Design review of a minibinder against a Cellvibrionales hydrogenase maturation protease

The target is a hydrogenase maturation protease from Cellvibrionales.

Target sequence: MHFVRDTLPQTEYRKRRRAIVKIIALGNRNAGDDGAAIAAAEQLAFDTTPAPEIIFAGRPGTGLLDLLEGNEPVILLDVVQGSGKPGTITILPLSELTQRLAPTAQTSSHGFGPTEVLSLAKALGRTLPEGYFVGIEGEEFQASNAFSTALQQAFLRYVNTIQQMFSRLR

Starting binder sequence: DDDDELEGMSEEELRRRIRNIRNLMRTLMRMIMSNIRELAESGGDDEDLRRQLREFFEEYMRAERQYRRMVRALQ

Predicted structure:
Amino acid sequence: MHFVRDTLPQTEYRKRRRAIVKIIALGNRNAGDDGAAIAAAEQLAFDTTPAPEIIFAGRPGTGLLDLLEGNEPVILLDVVQGSGKPGTITILPLSELTQRLAPTAQTSSHGFGPTEVLSLAKALGRTLPEGYFVGIEGEEFQASNAFSTALQQAFLRYVNTIQQMFSRLR
Amino acid sequence: DDDDELEGMSEEELRRRIRNIRNLMRTLMRMIMSNIRELAESGGDDEDLRRQLREFFEEYMRAERQYRRMVRALQ
């Protein structure tokens, strides 16, 4: 687990309450385009002051269920396949994720992906947090630190989209 | 403990065990997803199906932890 730097305010005068938004980034930085959500979250942390709460979760399998607990709004970031052209950005309410996306090939042989975890959470009677899934269509997943051309061309737009969703929920 | 047992295991035996537990996890996942579908069809009120789902999920979590330990030991 990797912690983002904590900032502790010295005074708490709370006349207005702002939502604390939890960003959960999924993926594998060493598997080509599968690292795109991780990289975008890293960029967001660099670009935003104070840095948002970001969990770099890797491929947590069923552990994602624990990460979704709590009342904080969640932005869930992942790479998708088969929902559009490479580089296409998908935004869905978390409540609709199981209806809209097929699991990626990369998750089915190695355990639970986000769609399976959300389906399980619902079936077990758990309340899902408010928030969004923000995905990007990947193309190349071989062992590499490099992104496909389509992913490189879309990356800044992906980061900006995540920032917009973060600002909306904050 | 379990990590010591894995450390003394040959690479060939470890790979065989990883293959077997992956097959178990795949089977449990099929059962879980089938159970979720059945529960949805019943309107979500079938307590026996929910209990069975929880049992399969617990078994899956145990297998997943063991899988991760074995993969770590292979590296």

All structures and outcomes here are computed rather than measured, with each effect reflecting how a structure prediction model rates the interface.

The first mutant combines I36L and L39D on the binder's second helix and is a far poorer predicted binder than the starting design, which remains the baseline. Binder I36 rests against target S119, L120 and A123, whereas leucine reaches only S119 and L120. D39 gives up the contact that L39 makes with target A123. Binder L53 also loses A123, and binder M29 loses target E116. Weaker nonpolar cover around A123 is a plausible cause, and either mutation could contribute.

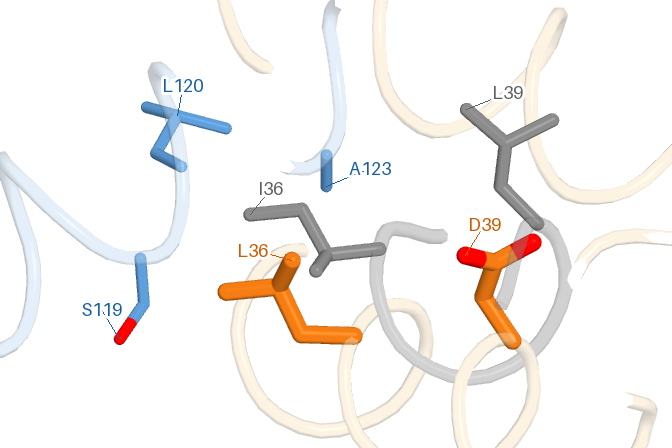
I36L and L39D, with old side chains in gray, new ones in orange and target S119, L120 and A123 in blue. The close-ups each come from a single predicted structure, whose polar contacts are dashed; some don't hold up in repeat predictions, and the text doesn't count them.

Pairing I36L with R50M is predicted to destabilize the complex greatly. In the baseline, R50 on the binder's third helix forms a hydrogen bond to the backbone of target A123, which a methionine side chain cannot replace. The mutant has no reliable placement on the target, so its new contacts are unknown.

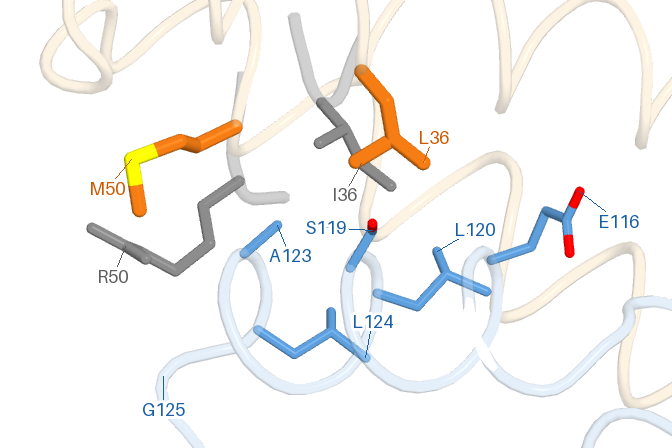
I36L and R50M beside target E116, S119, L120, A123, L124 and G125.

L53Y with Y67M gives a much poorer predicted binder. Binder L53 ordinarily sits among target L120, A123 and L124, while binder Y67 only grazes target H110. Tyrosine may be too long or too polar for the patch around position 53, but the modelled arrangement is too uncertain to confirm this.

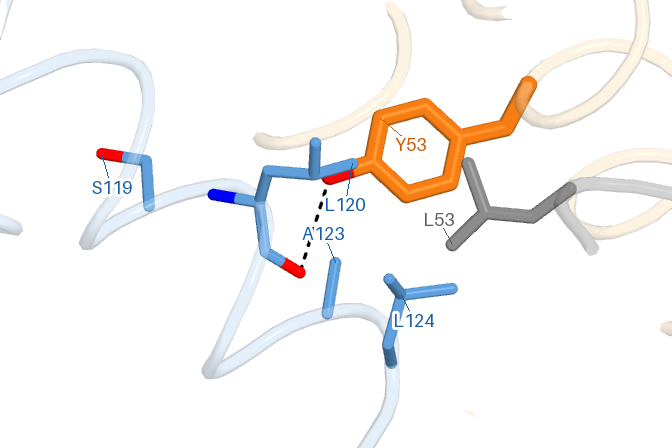
L53Y with target S119, L120, A123 and L124.

The mutations R50E and M61E are predicted to be strongly destabilizing. Glutamate cannot donate the hydrogen bond that binder R50 offers target A123, and at binder position 61 it puts a charge where methionine lightly touches target T62. Either could matter, and the model settles on no trustworthy binding geometry.

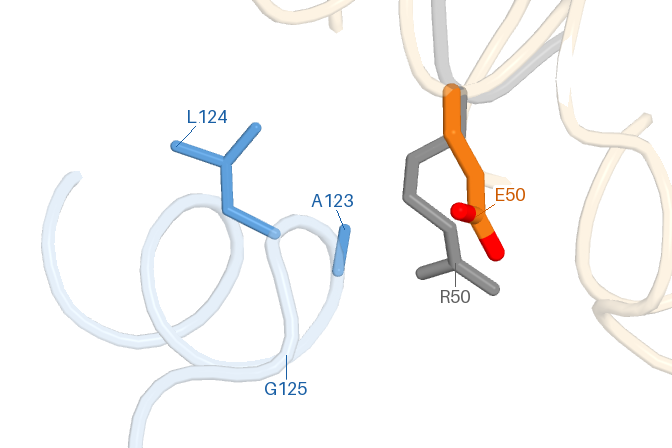
R50E, superimposed on the baseline pose, near target A123, L124 and G125.

With I32K and F57M, the design is a far poorer predicted binder. Baseline I32 leans on target F112, and baseline F57 spans target T62, L65, L120 and L124. The mutant cannot be placed with confidence. A charge beside the target's aromatic ring and a flexible chain in place of the binder's ring are both possible liabilities.

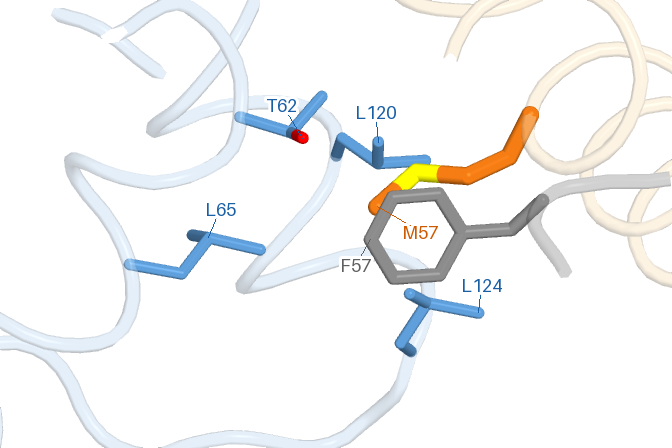
F57M among target T62, L65, L120 and L124.

R30A together with L39I makes a better predicted binder, and both mutations enter the baseline. Binder position 30 has no consistent contact with the target as either arginine or alanine. At position 39, isoleucine only brushes target A123, where leucine sits firmly against it. The contacts therefore do not explain the gain. Alanine may favor the binder's helix, but its effect is not tested separately.

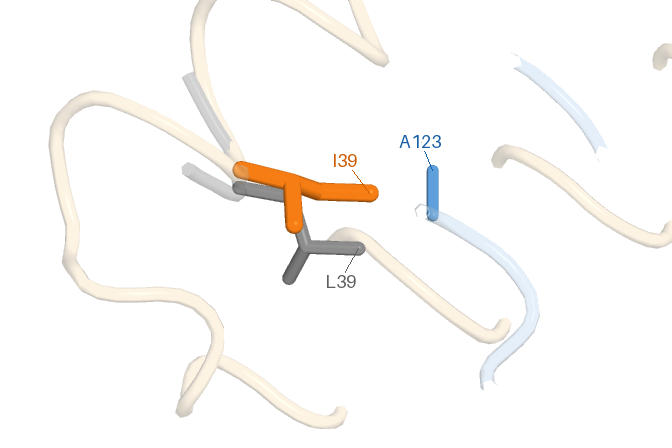
L39I next to target A123.

On this new baseline, L53F and F57W are predicted to destabilize the complex severely. Binder F53 retains target L120, A123 and L124, but W57 keeps only L120 and L124, letting go of T62 and L65. The binder's second helix is affected too: M29, I32 and I36 lose target G111, F112 and L120, respectively. These scattered losses suggest that the added bulk changes how the helices sit on the target.

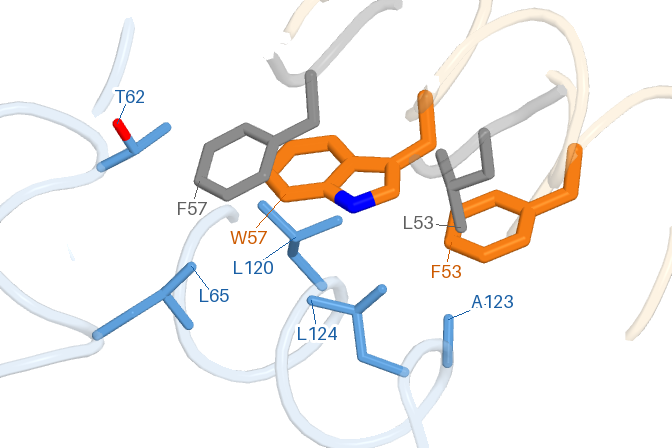
F57W and L53F with target T62, L65, L120, A123 and L124.

Combining L53F with R54L leaves predicted binding about the same, and the baseline is kept. F53 again reaches the same target residues as leucine, while L54 only skims target L124, which R54 lies against. Binder M33 gains target F112 and binder M61 gains target T62, but binder M29 loses target E116 and binder F57 loses target T62 and L65. Phenylalanine thus seems tolerable at 53, which casts suspicion on F57W, or on the two enlarged side chains together, in the preceding mutant.

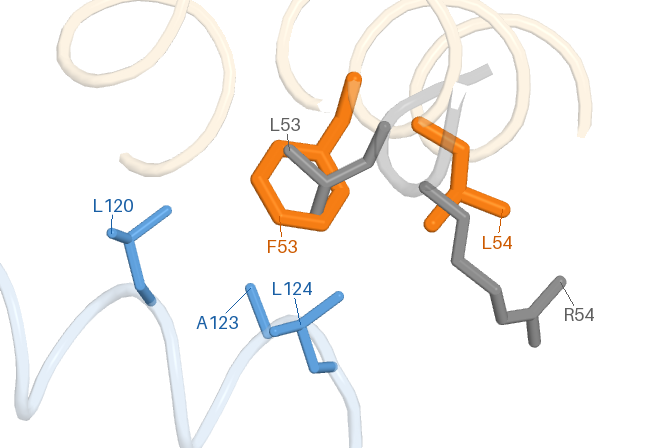
L53F and R54L alongside target L120, A123 and L124.

A mutant carrying L53R and E64V is a much poorer predicted binder. Arginine brings a charge to the nonpolar patch of target L120, A123 and L124. Valine cannot reproduce the hydrogen bonds from binder E64 to the backbone and side chain of target T62. No dependable pose emerges, so both explanations rest on the baseline's contacts alone.

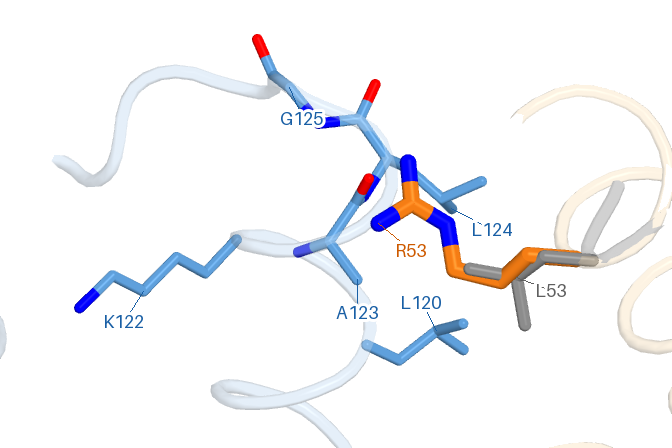
L53R, overlaid on the baseline pose, with target L120, K122, A123, L124 and G125.

R54I and E64T have essentially no net effect on the predicted stability of the complex, and neither is adopted. I54 retains just a glancing contact with target L124. T64 loses both the packing and the hydrogen bonds at target T62, and binder R68 loses its bond to the backbone of target P60. These polar contacts appear dispensable here, making L53R the likelier source of trouble in the previous pair.

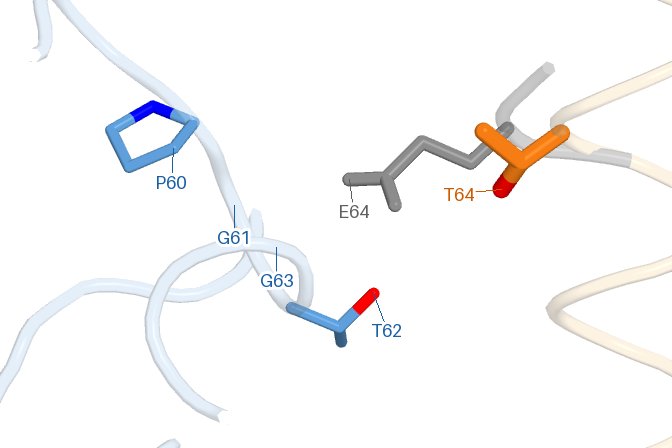
E64T near target P60, G61, T62 and G63.

I39V plus R50E yields a poorer predicted binder. Binder V39 makes fuller contact with target A123 than I39 does, but E50 hardly reaches that residue and lacks arginine's hydrogen bond to its backbone. Losing this bond is a reasonable explanation, consistent with both earlier replacements of R50, although each comes with a second mutation.

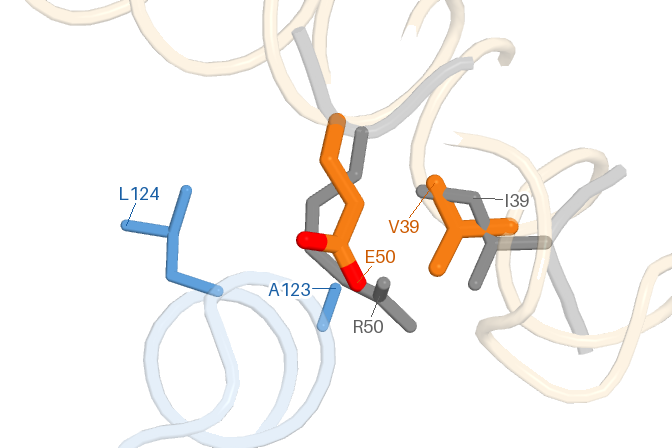
R50E and I39V beside target A123 and L124.

Introducing L53G and E64G is predicted to destabilize the complex greatly. Glycine removes the side chain that fills the space by target L120, A123 and L124, as well as the one that bonds to target T62. Two glycines may also loosen the binder's third helix. The mutant's position on the target is too uncertain to distinguish these effects.

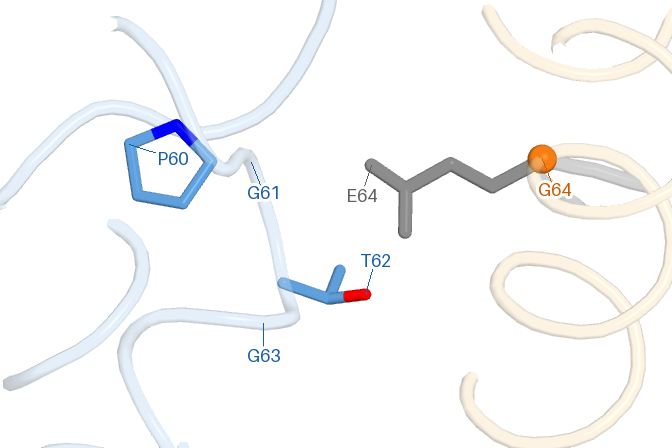
E64G, placed on the baseline pose, with target P60, G61, T62 and G63.

The F57I and Y60M mutant is a far poorer predicted binder. Binder I57 holds target L120 and L124 but loses T62 and L65. M60 keeps tyrosine's partners, target T62 and F112, and binder E64 gains target G61. Such modest changes do not readily explain so large a drop, especially since position 57 loses the same contacts in the neutral L53F and R54L mutant. Isoleucine's branching near the backbone may fit badly, or the ring at 60 may pack better than methionine.

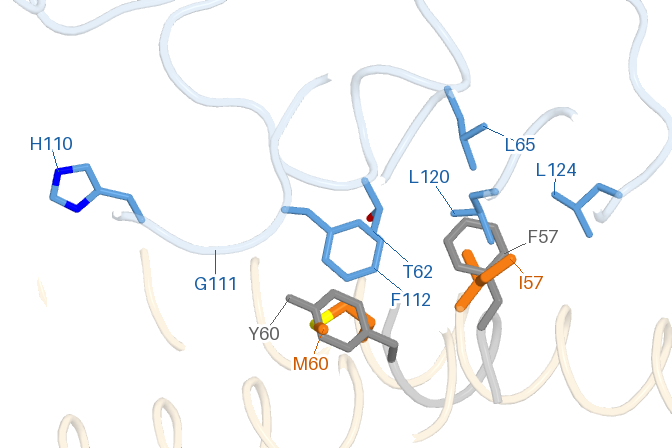
F57I and Y60M with target residues including T62, L65, F112, L120 and L124.

For R22Q with F57D, the prediction is a large destabilization of the complex. Binder R22 has no lasting target contact in the baseline, so the likelier cause is aspartate at 57, a short, charged side chain at a site lined by target L65, L120 and L124. The model offers no reliable structure against which to check that inference.

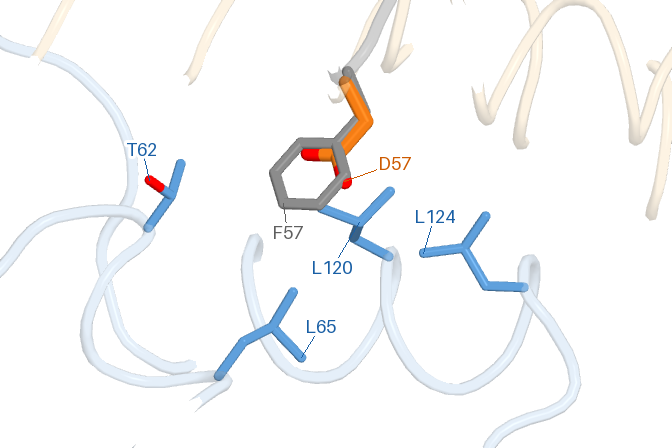
F57D, superimposed on the baseline pose, among target T62, L65, L120 and L124.

M29F and R72A are predicted to stabilize the complex, and both are carried forward. Binder F29 meets target G111, F112 and E116, just as methionine does, and binder R50 picks up contact with target L124. Position 72 makes no steady contact before or after. A rigid, flat ring may cover the target's glycine and neighboring phenylalanine more effectively, though a contribution from R72A cannot be excluded.

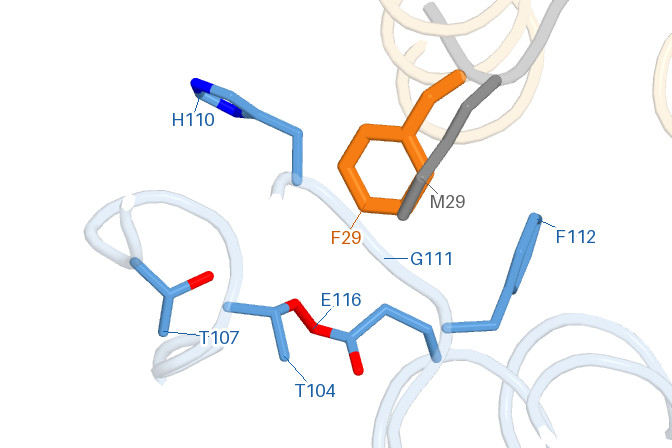
M29F with target T104, T107, H110, G111, F112 and E116.

Adding R37F and F57L produces a better predicted binder, which becomes the baseline. Binder R37 has no regular partner on the target, whereas F37 lies against target L101 and P103, and nearby binder M33 gains target L101 and F112. L57 keeps only target L120, giving up T62, L65 and L124. The newly covered nonpolar patch may outweigh those losses, or leucine may itself fit well at 57; the pair does not separate the two.

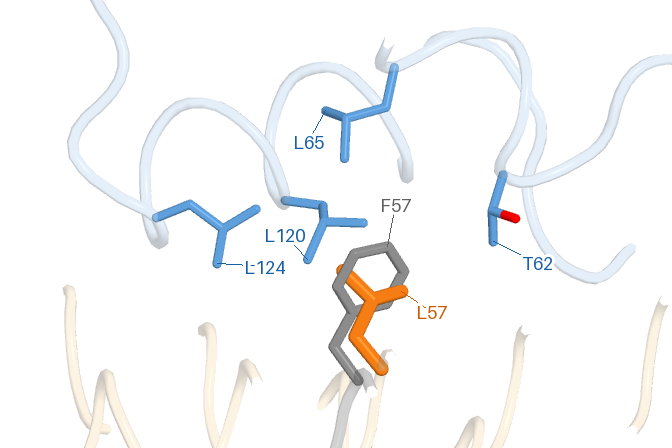
F57L beside target T62, L65, L120 and L124.

This last mutant is the best design overall. It carries M29F, R30A, R37F, L39I, F57L and R72A, has a confidently modelled interface, and is a far better predicted binder than the starting design.

Final binder sequence: DDDDELEGMSEEELRRRIRNIRNLMRTLFAMIMSNIFEIAESGGDDEDLRRQLREFLEEYMRAERQYRRMVAALQ

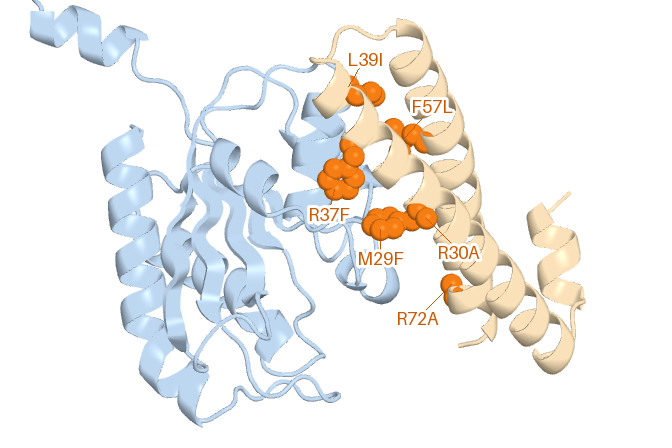
The whole final complex, with the target in pale blue, the binder in pale orange and side chains that differ from the start as orange spheres.

Against this target, the predictions favor a broad nonpolar face built from two binder helices. On the second helix, that means phenylalanine at 29 against target T107, G111, F112 and E116, and phenylalanine at 37 against target L101 and P103, although each arrives with a companion mutation. Binder I32 and M33 add cover around target F112. Isoleucine is the safer choice at 36, over target S119, L120 and A123, since both mutants with leucine there fare much worse. Position 39 is best kept nonpolar beside target A123.

On the third helix, the predictions favor arginine at 50 to bond with the backbone of target A123, and leucine at 53 against target L120, A123 and L124, with phenylalanine apparently tolerated. Position 57 accommodates phenylalanine or, alongside F37, leucine. Binder Y60 is worth retaining against target T62 and F112. Binder E64 and R68 supply hydrogen bonds to target R59, P60 and T62, but position 64, like 54, seems to allow some variation.

The substitutions to avoid, judging from paired mutations, are charges at binder positions 32, 39, 53, 57 and 61, glutamate or methionine at 50, and glycine or tyrosine at 53. Hydrophobicity alone is no guarantee at 57, where the mutants containing methionine, isoleucine or tryptophan are all far poorer predicted binders. The predictions favor preserving the fit around target L120 and A123 while extending nonpolar contact toward target L101 and P103.